The target is transcription initiation factor IIA subunit 2 from Caenorhabditis elegans.

Target sequence (residues unprefixed): MEKPNYQLYRNTTLGQALQKTLDDFVGDQMIPDSLSKKIMDSFDKSINKILPHKAKNKVNFRADKLRAYRYCDNVWTFIVEQIDLRDAVEGGTVDRLKIVACDGQTKGQIGHA

Starting antibody Fv (heavy chain H:, light chain L:, each numbered sequentially): VH: QVQLQESGPGLVKPSETLSLTCTVSGFPVGDRAVHWVRQAPGKGLEWLGVINRNRVPNYNTPFTSRLTISVDTSKNQFSLKLSSVTAADTAVYYCARRSRGLSMHWGQGTLVTVSS VL: EIVLTQSPDFQSVTPKEKVTITCRASQSIDESLHWYQQKPDQSPKLLIKHASELQSGIPSRFSGSGSGTDFTLTINSLEAEDAATYYCQQIWTLYTTFGQGTKLEIK

Computed backbone of the complex, before any changes:
Amino acid sequence: MEKPNYQLYRNTTLGQALQKTLDDFVGDQMIPDSLSKKIMDSFDKSINKILPHKAKNKVNFRADKLRAYRYCDNVWTFIVEQIDLRDAVEGGTVDRLKIVACDGQTKGQIGHA
Amino acid sequence: QVQLQESGPGLVKPSETLSLTCTVSGFPVGDRAVHWVRQAPGKGLEWLGVINRNRVPNYNTPFTSRLTISVDTSKNQFSLKLSSVTAADTAVYYCARRSRGLSMHWGQGTLVTVSS
Amino acid sequence: EIVLTQSPDFQSVTPKEKVTITCRASQSIDESLHWYQQKPDQSPKLLIKHASELQSGIPSRFSGSGSGTDFTLTINSLEAEDAATYYCQQIWTLYTTFGQGTKLEIK
């Protein structure tokens, strides 16, 4: 049985914006690169897991900027800007989108120092 | 254009405190991490520590009791103080500031000699 | 603490030859390793980030590879201006460390 390409979404504008933001935080000594890698792995898992569950209608979008992210209590929050939602809503463009993701299988394991 | 210049005394006596400044031009001080790295003559690079953009310092373990890294926003300067110096602290001292992504701007370095 | 051990410490090489420098980490650091070049009396210069990503403005004769604990810097056709000391650096933790350096000389 073959596994899906977990890293496919890294090449999207959302994935690239996230990577740019993480590189800035690593370079500014706000986080270690090990945490940057974990966040990108969590992005891969979350996007692959949630899209099949949430897609009653499948929607393609693009975002030009990642404004912010947060990881707290096993929940990822991403704020992206300049989004093209061409298939999902009338008008098709959005200035700012908040993405909330979590891994629902494991509680209390996140947040160890 | 970002430029960094280390400055300080070239000679420090043993047991005294080594004090250096790193002057940054082209950007406001404190908006990006600044590292201090030294290199003893003929030796390799040794990371001393960093101050991040939230002004939180982080020091290499052997230096935690002797090293202070700080920021003076009024002078657009970063400072390093290393107390109780010995001849082993003789080195070229560099400051290096993050540029884009993971790239760094390095100063030219300043030699500090610890001698009587 | 993560110790980086480079090999060799010193290498004398002829122009146009291929040069390989290795760096071994005391624990797995994934791809969180940078390579620096330092010419005499100059500050260090970043060549390769994240093990294999060539920095903008660096000649394509430089390349990097590796993951985990074993990393390699390669200069495919050495030029005289490449005489320098090369350092690996890990950024896996906030307590970054450098390897001891590898000095390349021409001739």

Every structure and binding outcome described here is computed rather than measured.

In the H:R100S, L:T96W variant, predicted recognition of the target is improved over the starting design. Neither old residue has a steady contact. L:Trp96 now lies against Gln29, while H:Ser100 only grazes Asp24. The L:Leu94 backbone gains a hydrogen bond to Gln29 as H:Asn52 loses its own. The large indole may help enclose Gln29, though its effect is not isolated. Both substitutions carry forward.

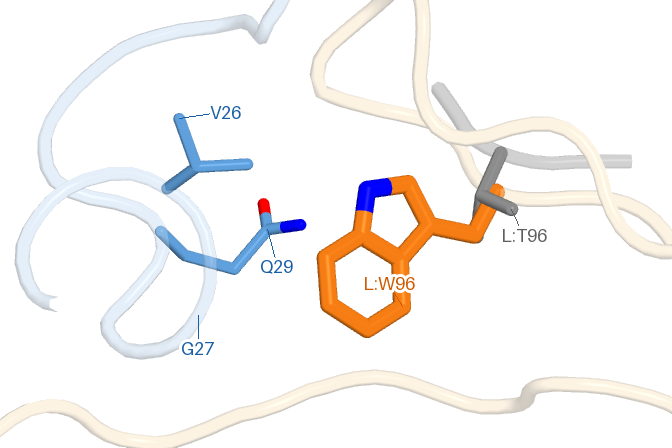
L:T96W, with the old side chain gray, the new one orange, and target Val26, Gly27 and Gln29 blue. Each close-up shows one of several predicted models, with close polar atoms joined by dashes; the text follows the consensus of the predictions, so the two can differ.

The pair L:I91V and L:L94Y is predicted to be affinity-reducing. L:Val91 loses the isoleucine's packing and backbone hydrogen bond with Asp33. L:Tyr94 still covers Gln29, Ile31 and Pro32, but trades a hydrogen bond to Gln29 for one to the Met30 backbone. H:Arg32 gains salt bridges, while H:Ala33 and H:Arg98 lose contacts, suggesting a less favorable seating. Neither substitution is kept.

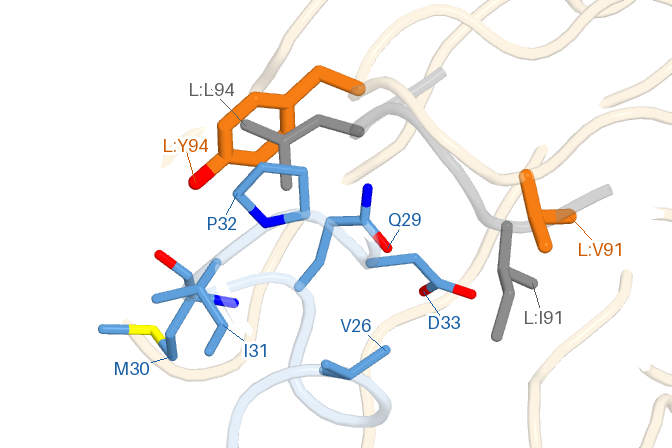
L:L94Y and L:I91V, with target Val26, Gln29, Met30, Ile31, Pro32 and Asp33.

H:R53P leaves the binder's modelled hold on the target tighter than in the running best. There, H:Arg53 has no steady contact, although it pairs with Asp28 in the starting design. H:Pro53 rests against Asp28, and its rigid ring may also steady CDR-H2. The proline carries forward.

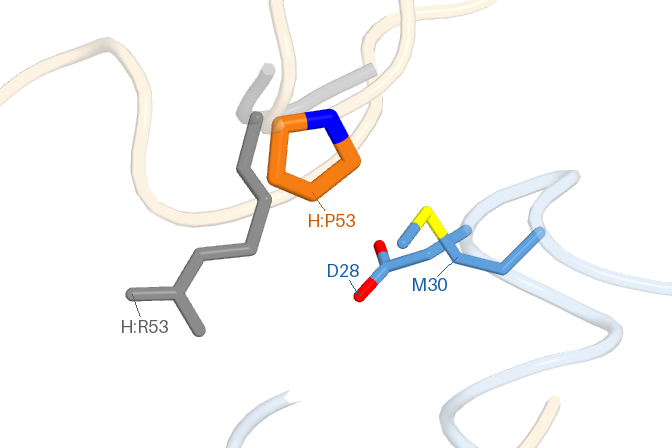
H:R53P, with the old binder laid onto the new pose, beside target Asp28 and Met30.

My expectation is that H:D31E, H:P53R and L:W92Y together leave binding about unchanged. H:Glu31 gives up a faint contact with Asp28, while the restored H:Arg53 forms a salt bridge to Asp28 and touches Met30. L:Tyr92 keeps the backbone hydrogen bonds to Ser34 and also bonds to Asp33. Proline's advantage may therefore depend on context, or be offset here by the other substitutions. The running best stands.

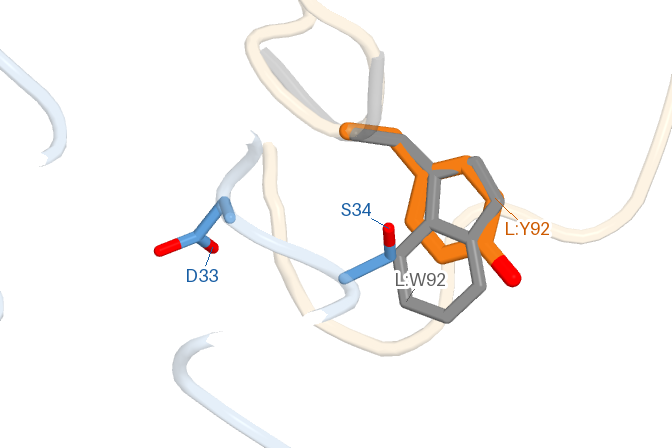
L:W92Y, with target Asp33 and Ser34.

In the H:N58Q, H:S100H, L:W96S variant, predicted recognition is far poorer than in the running best. L:Ser96 loses the tryptophan's packing against Val26 and Gln29, H:His100 loses light contacts with Lys20 and Asp24, and H:Gln58 shifts its hydrogen bond to the Gln29 backbone. H:His35 also releases Gly27. A gap left by the indole is a plausible cause, but the substitutions cannot be separated. All are dropped.

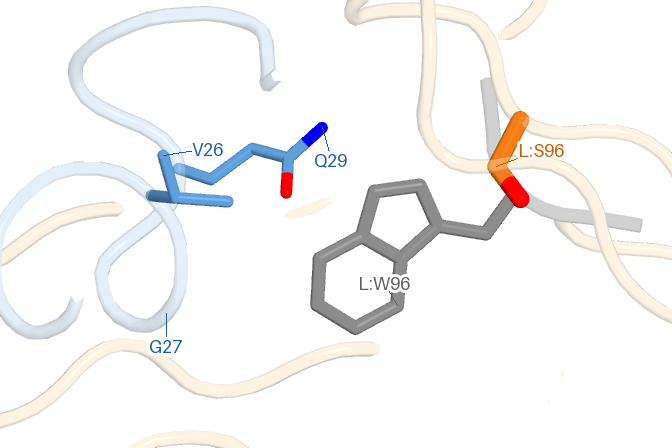
L:W96S, with target Val26, Gly27 and Gln29.

The combination of H:R98A, L:D30S and L:L94K is computed to be slightly affinity-enhancing. H:Ala98 gives up salt bridges to Asp24 and Asp28, but H:Arg32 now engages both residues and may compensate. L:Ser30 still touches Lys37, without the aspartate's charge pairing. L:Lys94 keeps the leucine's packing along Gln29, Ile31 and Pro32, as its long aliphatic stem allows, and adds a hydrogen bond to the Gln29 backbone. All three carry forward.

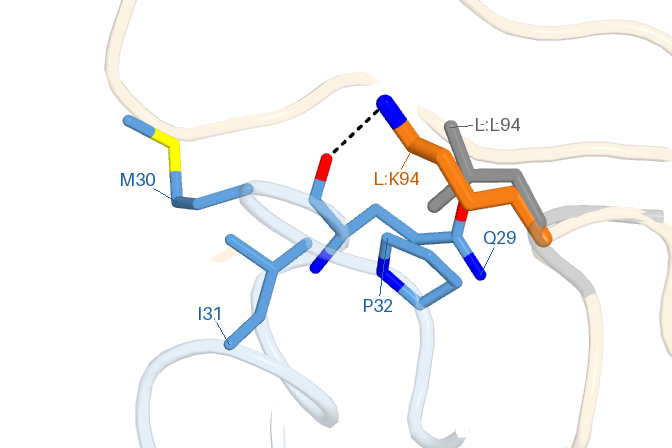
L:L94K, with target Gln29, Met30, Ile31 and Pro32.

L:W92Q, L:K94N and L:W96M leave the predicted hold far looser than in the running best. L:Gln92 loses the backbone hydrogen bonds to Asp33 and Ser34. L:Asn94 only brushes Gln29, Ile31 and Pro32, and L:Met96 leaves Val26 and scarcely reaches Gln29. With these smaller side chains, much of CDR-L3 appears to disengage, though no single substitution can be blamed. None is kept.

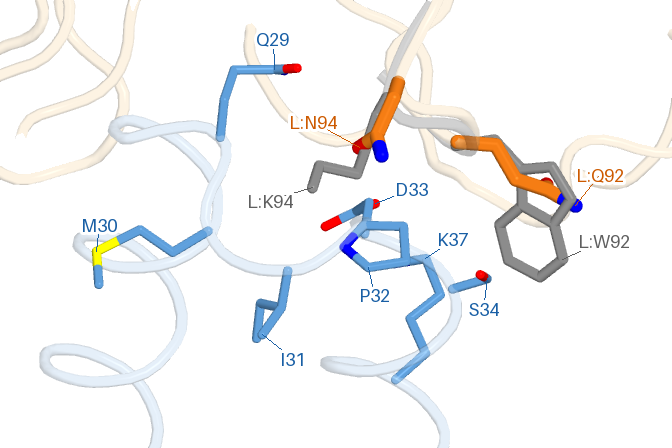
L:K94N and L:W92Q, with target Gln29, Met30, Ile31, Pro32, Asp33, Ser34 and Lys37.

I expect H:S100E with L:S30D to leave binding essentially unchanged. H:Glu100 replaces a hydrogen bond to Lys20 with a salt bridge, L:Asp30 touches Lys37 more lightly than the serine does, and L:Trp96 slips off Val26. The new charge pair may do little more than repay the cost of shedding water. Both serines stay.

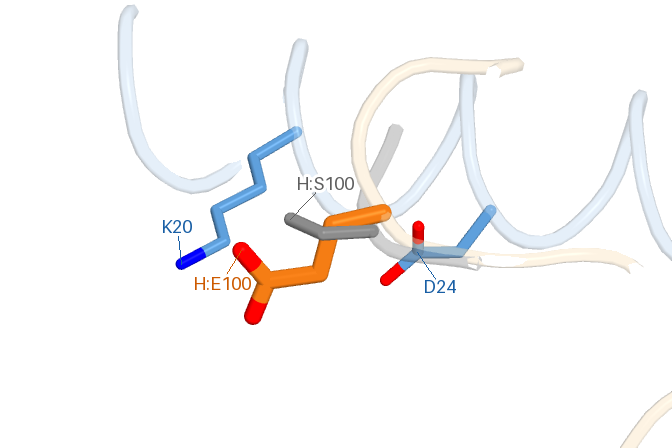
H:S100E, with target Lys20 and Asp24.

In the L:W92I variant, predicted recognition is about equal to that of the running best. Isoleucine keeps the backbone-to-backbone hydrogen bonds with Asp33 and Ser34 and still lies against Ser34, although some nearby contacts lapse. This position seems to work mainly through its backbone, making the indole dispensable. The running best retains tryptophan.

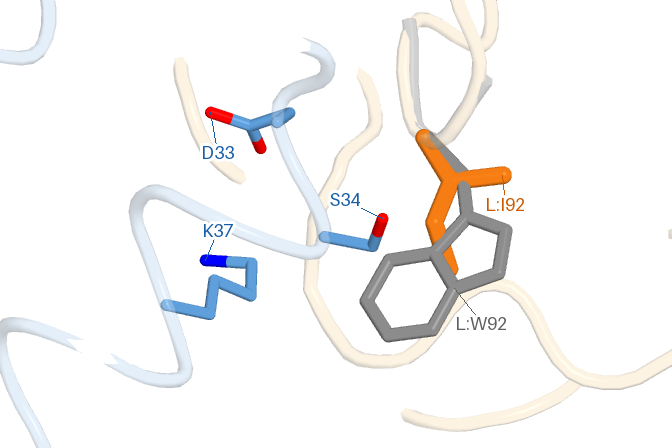
L:W92I, with target Asp33, Ser34 and Lys37.

The pair H:N52Q and H:N58T is predicted to be affinity-neutral. H:Gln52 exchanges contact with Met30 for packing and a hydrogen bond with Asp28. H:Thr58 loses the hydrogen bond to Gln29, and H:Pro53 and L:Lys94 also shed contacts. Gains and losses may roughly cancel, and the pair is not adopted.

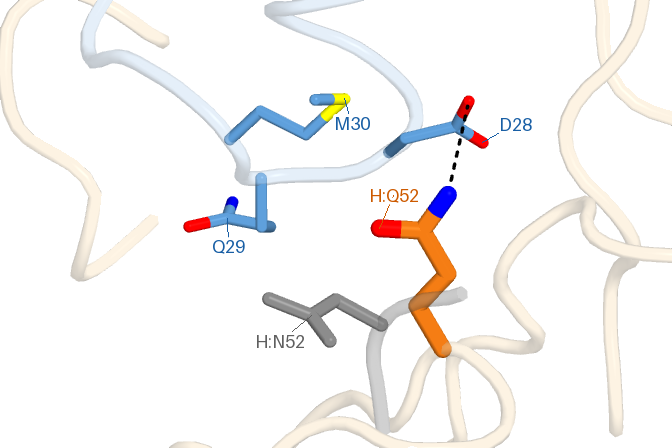
H:N52Q, with target Asp28, Gln29 and Met30.

L:I91K leaves the modelled hold much as it is in the running best. The side chain moves its packing from Asp33 to Val26, while L:His50 switches its hydrogen bond from Asp33 to Asp23. The backbone bond from L:Lys91 to Asp33 survives, which may distinguish this variant from the one containing L:Val91. Isoleucine stays.

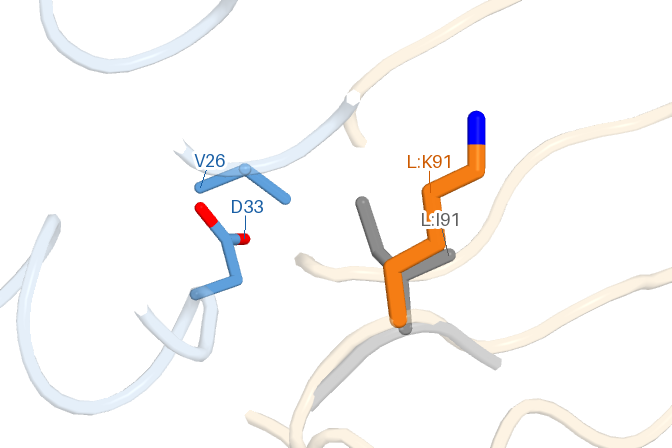
L:I91K, with target Val26 and Asp33.

My expectation is that L:W92Y with L:K94L makes little difference to binding. Tyrosine reproduces the tryptophan's contacts with Asp33 and Ser34. Leucine preserves the packing but lacks the lysine's bond to the Gln29 backbone, suggesting that this bond is optional. Elsewhere, L:Glu31 gains a salt bridge to Lys37 and L:Trp96 leaves Gln29. Neither substitution carries forward.

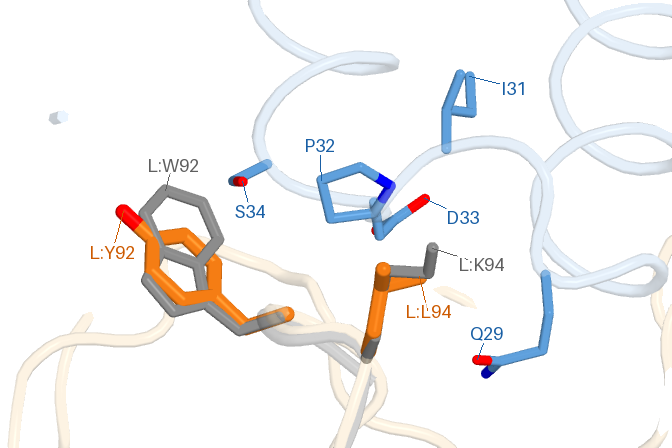
L:K94L and L:W92Y, with the old binder laid onto the new pose, beside target Gln29, Ile31, Pro32, Asp33 and Ser34.

In the L:K94I variant, computed recognition roughly matches the running best. Isoleucine keeps its backbone hydrogen bond to Gln29, but the lysine's side-chain bond is gone and packing narrows to Pro32. L:Glu31 again pairs with Lys37, perhaps making up the difference. Lysine is retained.

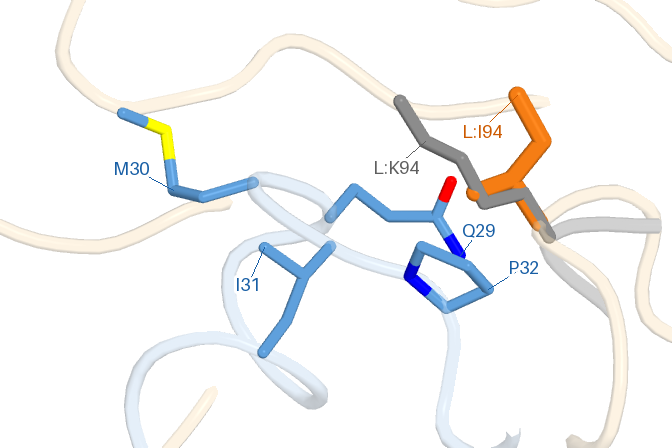
L:K94I, with target Gln29, Met30, Ile31 and Pro32.

L:E31T is predicted to be slightly affinity-enhancing. In the running best, the glutamate hardly reaches Lys37 despite their opposite charges, whereas threonine forms a hydrogen bond to it. A short, well-placed hydroxyl may serve better here than a flexible carboxylate. The substitution is kept.

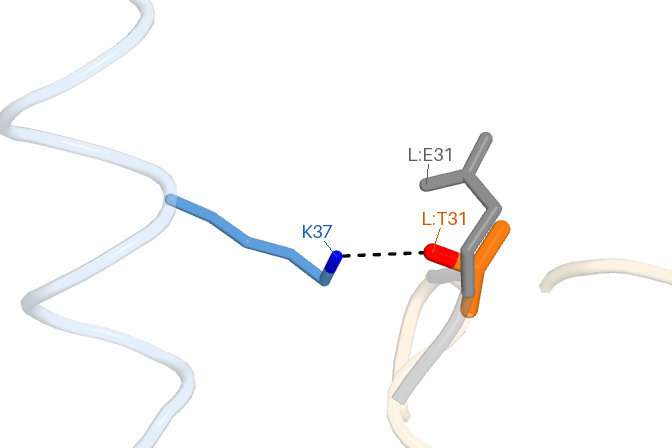
L:E31T, with target Lys37.

The best design overall carries H:R53P, H:R98A, H:R100S, L:D30S, L:E31T, L:L94K and L:T96W. It is predicted to bind far better than the start, with moderate confidence in the modelled interface.

Its sequence is: VH: QVQLQESGPGLVKPSETLSLTCTVSGFPVGDRAVHWVRQAPGKGLEWLGVINPNRVPNYNTPFTSRLTISVDTSKNQFSLKLSSVTAADTAVYYCARASSGLSMHWGQGTLVTVSS VL: EIVLTQSPDFQSVTPKEKVTITCRASQSISTSLHWYQQKPDQSPKLLIKHASELQSGIPSRFSGSGSGTDFTLTINSLEAEDAATYYCQQIWTKYWTFGQGTKLEIK

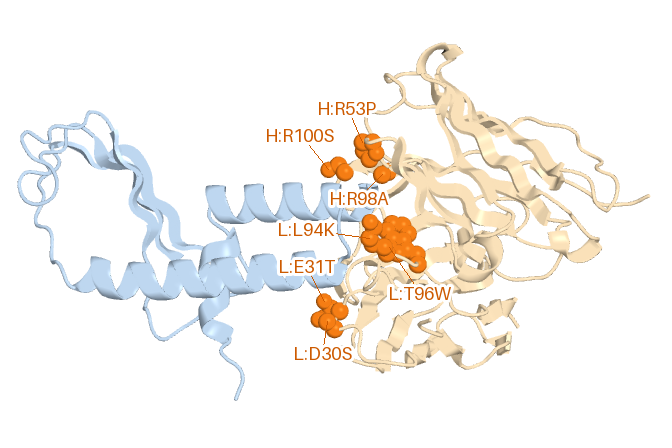
The final complex, with the target pale blue, the binder pale orange, and side chains that differ from the start as orange spheres.

The predictions favor a binder that surrounds the target loop from Gln29 to Pro32 and grips the helices on either side. CDR-L3 carries much of this interface. The favored arrangement has a large aromatic at L:96 against Val26 and Gln29, an aliphatic stretch such as lysine, leucine or isoleucine at L:94, and backbone hydrogen bonds from L:91 and L:92 to Asp33 and Ser34. Isoleucine or lysine serves at L:91, and tryptophan, tyrosine or isoleucine at L:92.

On the heavy chain, H:Arg32 supplies positive charge to Asp24 and Asp28, H:His35 and H:Val50 flank Gln29, and H:Leu102 covers Asp23 and Val26. Proline at H:53 and, slightly, threonine at L:31 are each favored on their own, while adding acidic residues opposite Lys20 and Lys37 brings no predicted gain. Above all, the predictions argue against stripping bulk from CDR-L3: both far poorer variants replace L:Trp96, albeit alongside other substitutions. They also disfavor combining valine at L:91 with tyrosine at L:94.